Interviewer: The target is a Fur family transcriptional regulator from Pseudaeromonas: MSHSPGCCSHATAKLTPNRQQVLQQLERSPRPLSAYELLDRLKGEGIIWQPPTAYRALDYLVTVGLVHYLQSVQKYVACPRRGCDHYAQLLICVRCSQVQELPLPVPLLTLLQSQTAEQGFALLPQMLELKGVCAQCGAADMTTAP

The starting antibody Fv, numbered sequentially along its heavy (H:) and light (L:) chains, is: VH: EVQLVESGGGLIQPGGSLRLSCVVSGFILSNNYMSWIRQAPGKGLEWVSVIFTGGDGLYADSVKGRFTISRDSSQNTLYLQMNSLRAEDTAVYYCARSWSMLDAWGQGTLVTVSS VL: DIQMTQSPSPLSASVGDRVTITCQASQDISDSLNWYQQKPGKAPKLLIHDADVLQAGVPSRFSGSGSGTDFTFTISSLQPEDIATYYCQQSYGGTVTFGGGTKVEIK

A model of the two together, with the target as the first chain:
Amino acid sequence: MSHSPGCCSHATAKLTPNRQQVLQQLERSPRPLSAYELLDRLKGEGIIWQPPTAYRALDYLVTVGLVHYLQSVQKYVACPRRGCDHYAQLLICVRCSQVQELPLPVPLLTLLQSQTAEQGFALLPQMLELKGVCAQCGAADMTTAP
Amino acid sequence: EVQLVESGGGLIQPGGSLRLSCVVSGFILSNNYMSWIRQAPGKGLEWVSVIFTGGDGLYADSVKGRFTISRDSSQNTLYLQMNSLRAEDTAVYYCARSWSMLDAWGQGTLVTVSS
Amino acid sequence: DIQMTQSPSPLSASVGDRVTITCQASQDISDSLNWYQQKPGKAPKLLIHDADVLQAGVPSRFSGSGSGTDFTFTISSLQPEDIATYYCQQSYGGTVTFGGGTKVEIK
Repeated sequence: MSHSPGCCSHATAKLTPNRQQVLQQLERSPRPLSAYELLDRLKGEGIIWQPPTAYRALDYLVTVGLVHYLQSVQKYVACPRRGCDHYAQLLICVRCSQVQELPLPVPLLTLLQSQTAEQGFALLPQMLELKGVCAQCGAADMTTAP
Repeated sequence: EVQLVESGGGLIQPGGSLRLSCVVSGFILSNNYMSWIRQAPGKGLEWVSVIFTGGDGLYADSVKGRFTISRDSSQNTLYLQMNSLRAEDTAVYYCARSWSMLDAWGQGTLVTVSS
Repeated sequence: DIQMTQSPSPLSASVGDRVTITCQASQDISDSLNWYQQKPGKAPKLLIHDADVLQAGVPSRFSGSGSGTDFTFTISSLQPEDIATYYCQQSYGGTVTFGGGTKVEIK
């Protein structure tokens, strides 16, 4: 079964203990983590790593598509739809930093590619990072009624 | 399609400086660790440097203090600034994606350091 | 730095032969070893990562094994297109180092 454009399901991942630790920490976190936040969480569990250990694991996990680096917050998130979804929408709440993944339907992707191509712009495979306010944080704002 | 294209190689005298470029396509450069690897004529592969997603670099001892890895995210381009060049820096220079698992490589650009 | 010693270098074999290349690390690197193929005039190509995991599209005649300090790369039946130099590479330490390479030639 073929996947939508930008998806890669062919890479085989080898999850060593260190890589599994990183993936678990990212999966357990409701928010993206920097490499240093990852190291701090591990330290809190009694696991002391030097920074290169985390960097190597993150490098591998990003390369095989199990983890994404988010430029807008300069942090890492586990890929909720494991594998190689090269095009997806990531909704990042500016209030609580929670991340929600939405698929990028082919008709929408096609429109984006057409519009950007009209400007001579070649759209690269990426997670589209959309900053906003999540429903929870938005509801909290509305509870302050006059 | 992932592509990496190096440029900026050439002939330079010892003590000179040269900046290599690697234009990438098919992926966002700044979302990935990126490496430079070199190969002297008729010799093996030698890792030179890596730039992390945060922008910090790490270098092989042989080039530390002389080479600087950097990038321009808006141009999807990786750079290697090479200063105080020596004859032993003569090599084909490859850019490659990643650090621990070099899964995509460019075609290389030749740097010759000769008096 | 972690030193990587490859043997043999060079290696001559006939088409159809089983070819074995070894790589020895100067310290325990667990499974953090990759194998690359470089054909003449071309950039290297990753074949195997983490000692024994084949990259997609790599023919099944290629395999890897080992852990710790001793690693083996095997071509089960050498083909003419397998003429290349093969490199091991560790990524366990704070830097990346390659073995010296093994040039595989046809007798």

Designer: All structures and binding effects here come from computed models of the complex, not from measurements.

Interviewer: How does H:S100R + L:D52E compare with the starting design in affinity?

Designer: It is predicted to fall far short. In CDR-H3, H:S100 hydrogen-bonds to the target's D59, while in CDR-L2, L:D52 forms a salt bridge with the target's K14. The mutant has no reliable modelled placement. Arginine may be too bulky and positive beside the target's R56, but either mutation could be responsible.

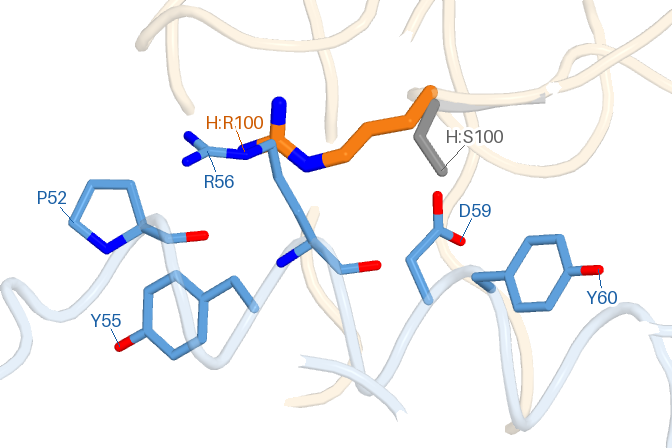
H:S100R overlaid on the earlier pose near R56, D59 and Y60, with the old side chain gray, the new one orange and target residues blue. The close-ups each come from a single predicted structure, whose polar contacts are dashed; the discussion ignores those that don't recur across predictions.

Interviewer: Following H:Y33F + H:T53S, how does the antibody bind?

Designer: Better, in the prediction, making this the best design so far. In CDR-H1, H:F33 gives up tyrosine's hydrogen bond to the backbone of target Y55, still rests against Y55 and D59, and adds Y76. In CDR-H2, H:S53 stays against Y69 and trades a hydrogen bond to Y76 for packing. This aromatic patch may prefer close packing to those polar links, though the two mutations share the credit.

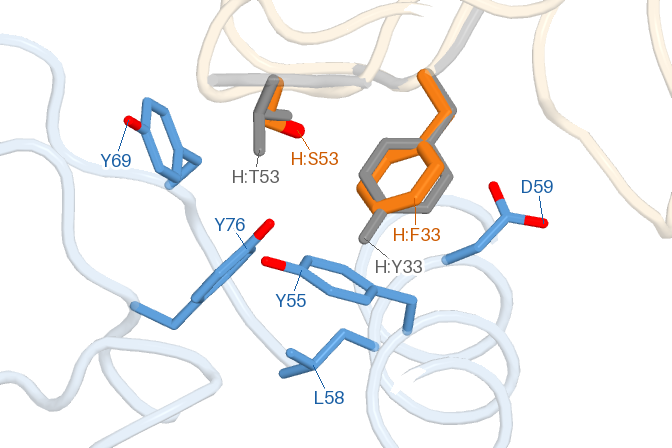
H:Y33F + H:T53S beside target Y55, D59, Y69 and Y76.

Interviewer: Does H:F33Y + L:V53T favor or disfavor binding?

Designer: It strongly disfavors predicted binding. It restores the hydroxyl at H:33 and makes L:V53, which lies against K14, more polar. No dependable pose emerges, so contacts cannot assign the blame.

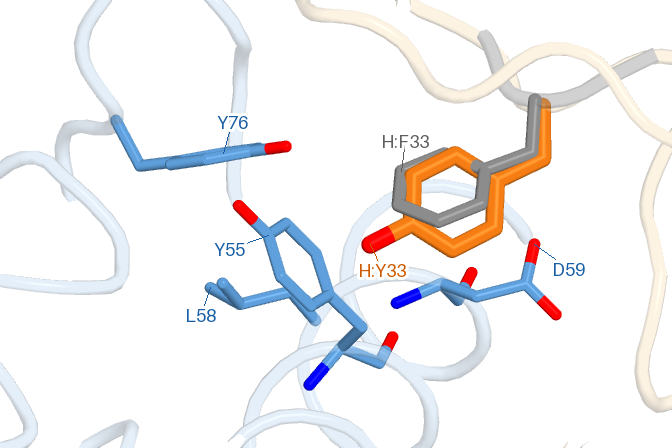
H:F33Y overlaid on the earlier pose near target Y55, D59 and Y76.

Interviewer: Would H:S53Q bind less well than the best design so far?

Designer: No, it is expected to bind about as well. Glutamine keeps the packing on Y69 and Y76 and hydrogen-bonds to Y76. Elsewhere, H:L58 and H:W99 reach P52, and Y60 gains a hydrogen bond from L:D50 but loses contact with L:H49. With no net gain, serine stays.

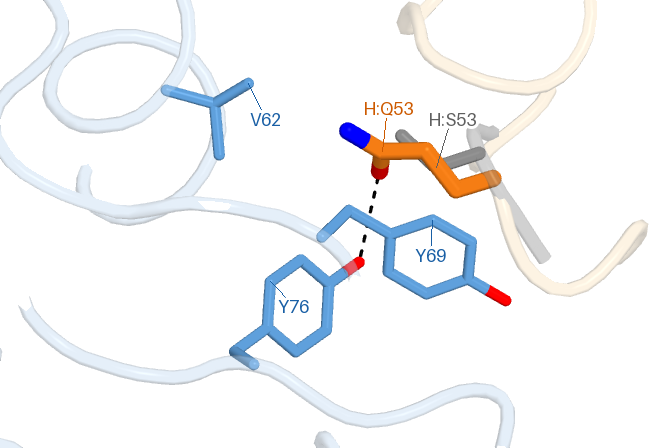
H:S53Q beside target V62, Y69 and Y76.

Interviewer: Is H:W99L a neutral change?

Designer: No, it is predicted to be detrimental. Leucine preserves the backbone hydrogen bond to D59 but loses tryptophan's packing on Y55 and R56. A broad ring seems necessary to cover those helix residues, so tryptophan stays.

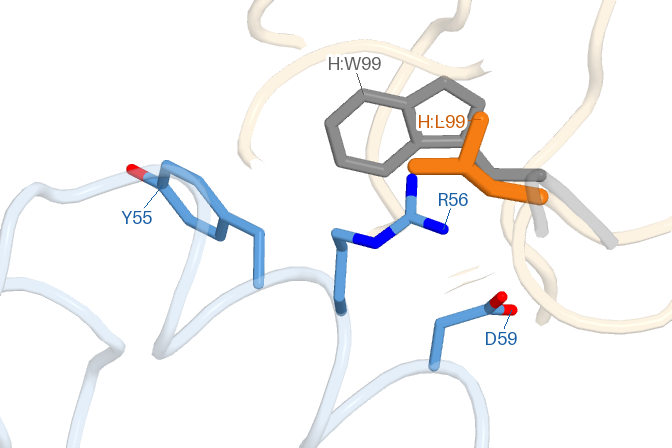
H:W99L beside target Y55, R56 and D59.

Interviewer: Is the binder improved by H:F33Y + L:D31Y?

Designer: Apparently not; modelled binding worsens greatly. H:Y33 hydrogen-bonds to Y76, but both it and H:S53 stop packing there. In CDR-L1, L:Y31 merely leans on K14, where aspartate makes a salt bridge. Either loss could matter.

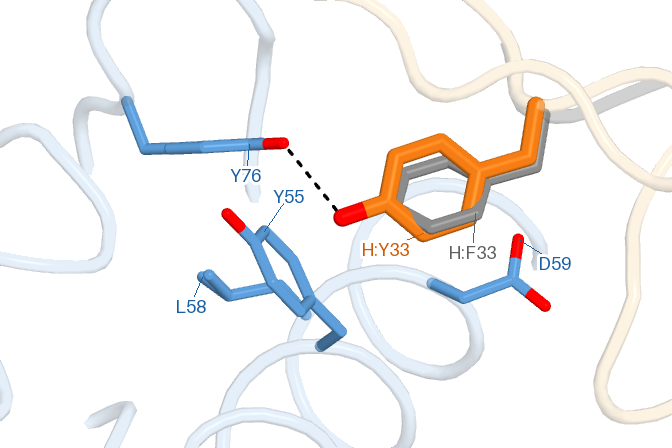
H:F33Y with target Y55, L58, D59 and Y76.

Interviewer: How does L:S91Y compare with the best design so far?

Designer: The predictions match closely. This CDR-L3 serine only grazes R56, while tyrosine hydrogen-bonds to R19. The extra bond brings no evident benefit, and the mutation is not kept.

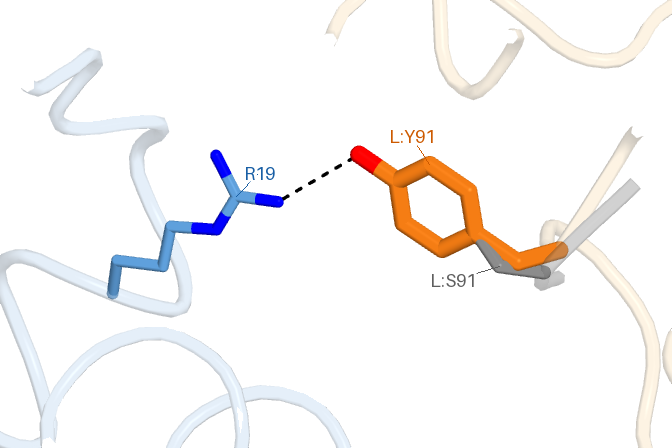
L:S91Y beside target R19.

Interviewer: How does the antibody bind after H:S100V?

Designer: It is predicted to bind better, and becomes the best design so far. Valine loses serine's side-chain hydrogen bond to D59, keeps the backbone one, and packs against R56 and D59. A compact nonpolar group probably fills this space against the helix better than a hydroxyl does.

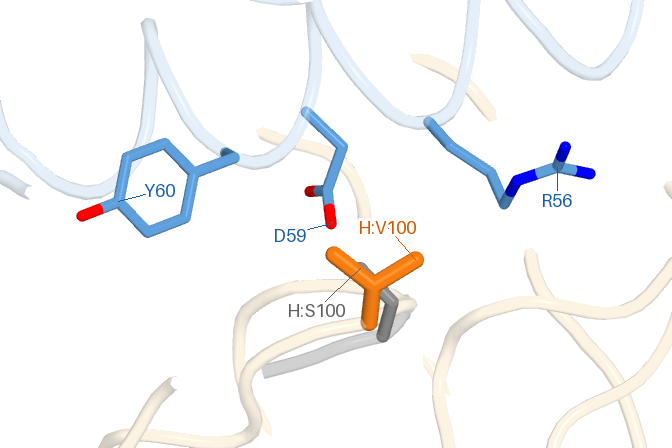
H:S100V beside target R56, D59 and Y60.

Interviewer: Does H:S30L + H:F33R help or hinder binding?

Designer: It hinders predicted binding severely, leaving no trustworthy pose. H:S30 normally hydrogen-bonds to Q71 through both backbone and side chain, and leucine cannot supply the latter. Arginine also puts a charge where phenylalanine sits between Y55 and Y76. Both are plausible causes.

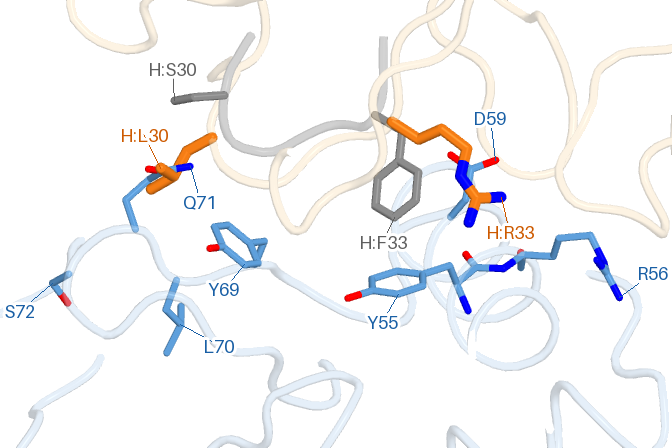
H:S30L + H:F33R overlaid on the earlier pose near target Y55, D59, Y69 and Q71.

Interviewer: Would L:L54W + L:G94A weaken binding?

Designer: No, computed binding is about the same. L:L54 has no stable contact with the target, and tryptophan only brushes T12. At L:94, alanine skims R56 just as glycine does. Neither adds a substantial contact, and neither is kept.

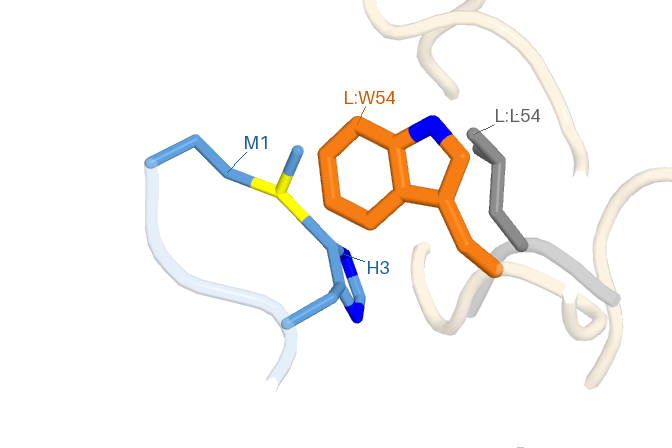
L:L54W with target residues M1 and H3.

Interviewer: Is H:F33Y + L:D52G neutral?

Designer: No, it is highly detrimental in the model. Glycine removes the L:52 salt bridge to K14. H:Y33 hydrogen-bonds to Y76 and the Y55 backbone, but its packing on Y76 disappears, as do H:F52's packing on Y55 and H:S30's backbone bond to Q71. Every return to tyrosine so far fares badly, though always alongside a mutation at a K14 contact, so the effects cannot be separated.

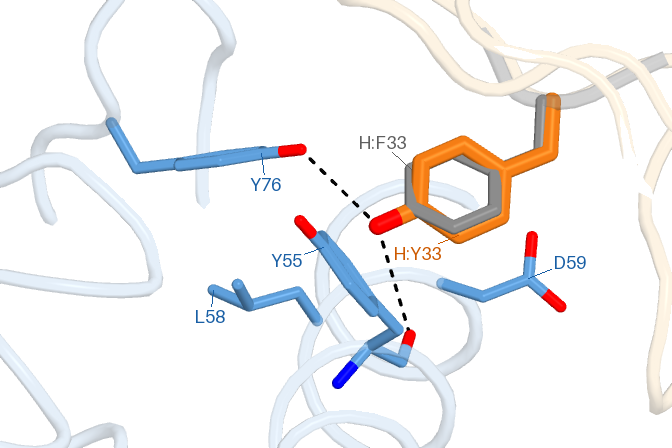
H:F33Y among target Y55, L58, D59 and Y76.

Interviewer: Does H:F33R + H:S98Y improve the binder?

Designer: It appears not; predicted binding is far worse, and the antibody adopts a different pose. H:R33 bonds to the backbone of target E27 and S29, while H:Y98 scarcely reaches P30. The aromatic packing at H:33 and H:S98's hydrogen bond to D59 are both gone, suggesting that the original site cannot accommodate this pair.

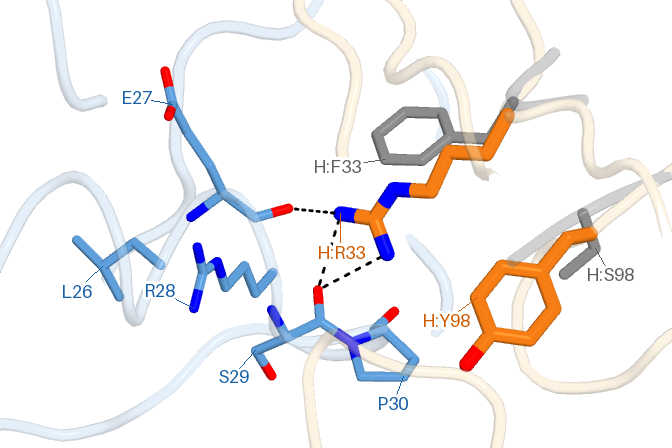
H:F33R + H:S98Y near target E27, S29 and P30, with the old binder overlaid on the new pose.

Interviewer: How does H:G54D + L:S32Y compare in affinity?

Designer: It is predicted to outperform the best design so far, and takes its place. H:G54 hardly meets Y69, whereas aspartate packs on Y55 and Y69 and hydrogen-bonds to Y55. L:S32 has no lasting contact, whereas tyrosine packs on T16 and R19 and hydrogen-bonds to T16. Both seem to fill unused space, though their separate contributions are unknown.

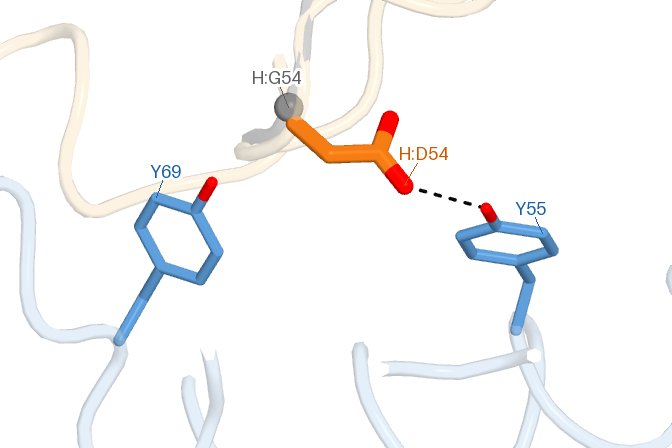
H:G54D beside target Y55 and Y69.

Interviewer: And how does it bind following L:D52K?

Designer: Far worse in the prediction, with no convincing pose. Lysine replaces a salt-bridge partner of K14 with a like charge, probably turning attraction into repulsion. As a lone mutation, it is the clearest evidence for keeping this aspartate.

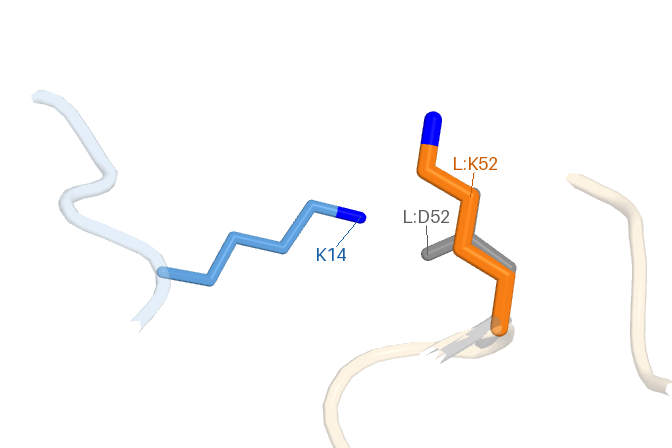
L:D52K overlaid on the earlier pose beside target K14.

Interviewer: Does H:N31L favor or disfavor binding?

Designer: Neither, according to the model. Asparagine's hydrogen bond to Q71 gives way to leucine's packing on Y69 and Q71. The exchange seems roughly even, and asparagine stays.

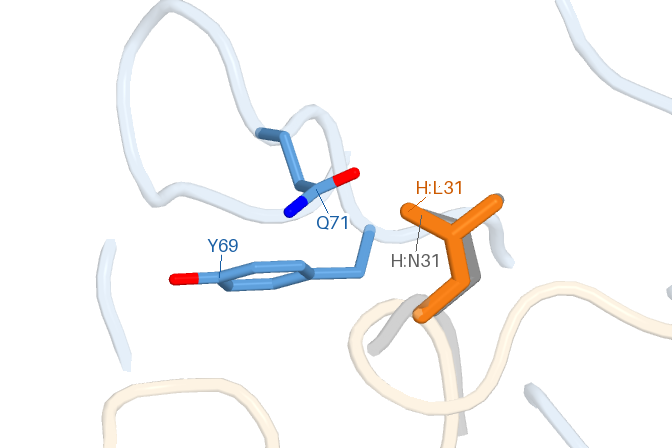
H:N31L beside target Y69 and Q71.

Interviewer: Would L:Y32F bind less well?

Designer: Yes, that is the prediction. The ring still packs on T16 and R19, but the hydrogen bond to T16 is lost, along with those from L:D50 to Y60 and from the L:G94 backbone to R56. The hydroxyl may help seat the light chain, so tyrosine stays.

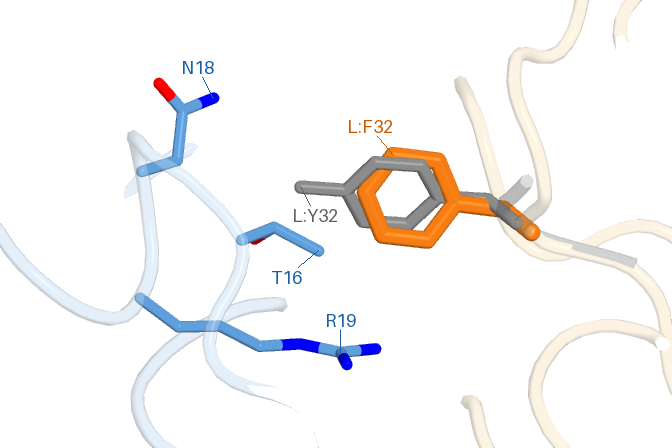
L:Y32F beside target T16, N18 and R19.

Interviewer: Is L:S91F + L:G94P a neutral change?

Designer: No, predicted binding drops sharply. Phenylalanine, like serine, only skims R19 and R56. Proline, which has a constrained backbone and no amide hydrogen, loses glycine's backbone bond to R56. L:Y32 also loses its T16 bond and R19 packing, and H:V100 leaves Y60. Earlier tolerance of tyrosine at L:91 makes proline the likelier cause, but it is not tested alone.

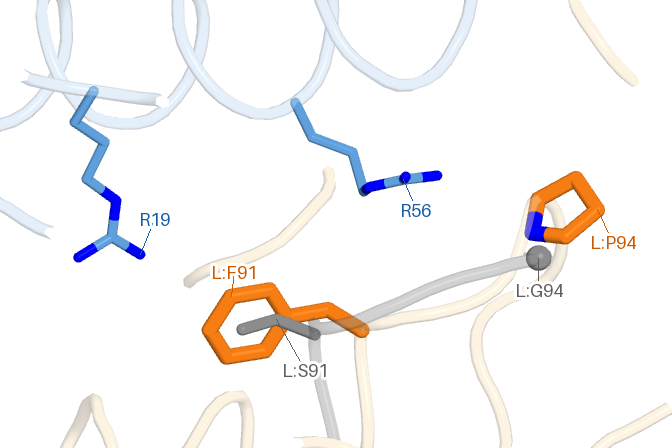
L:S91F + L:G94P beside target R19 and R56.

Interviewer: Which design is best overall?

Designer: The one carrying H:Y33F + H:T53S + H:G54D + H:S100V + L:S32Y. It is predicted to bind far better than the start, with a confidently modelled interface: VH: EVQLVESGGGLIQPGGSLRLSCVVSGFILSNNFMSWIRQAPGKGLEWVSVIFSDGDGLYADSVKGRFTISRDSSQNTLYLQMNSLRAEDTAVYYCARSWVMLDAWGQGTLVTVSS VL: DIQMTQSPSPLSASVGDRVTITCQASQDISDYLNWYQQKPGKAPKLLIHDADVLQAGVPSRFSGSGSGTDFTFTISSLQPEDIATYYCQQSYGGTVTFGGGTKVEIK

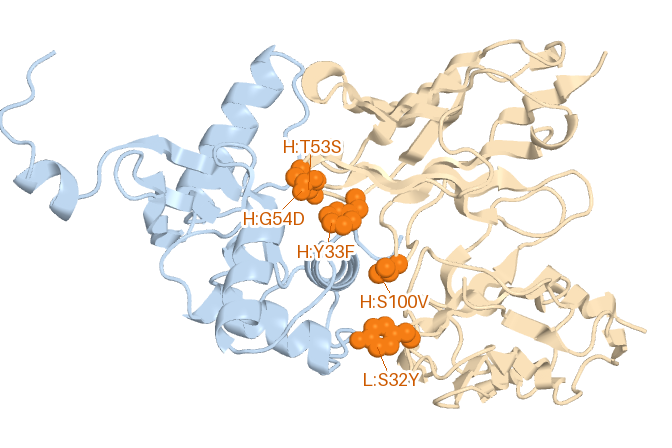
The final complex, with the target pale blue, the binder pale orange and side chains that differ from the start as orange spheres.

Interviewer: What does this target want from a binder?

Designer: The predictions favor close packing on the helix bearing Y55, R56, D59 and Y60: a broad aromatic at H:W99, a compact nonpolar residue at H:V100, and a small hydrogen-bonding partner for D59 at H:S98. Around Y55, Y69 and Y76, they favor H:F33 with H:S53, and H:D54 as part of its pair with L:Y32.

On the light chain, they favor acids at L:D31, L:D50 and L:D52 facing K14 and R19, and a tyrosine at L:32 whose hydroxyl reaches T16. H:31, H:53 and L:91 tolerate the single replacements tried, without gain.

The clearest things to avoid are a positive charge at L:52, leucine at H:99 and removal of the L:32 hydroxyl. Arginine at H:33 or H:100, a return to tyrosine at H:33, and proline at L:94 also look unfavorable in the predictions, though that evidence comes only from paired mutations.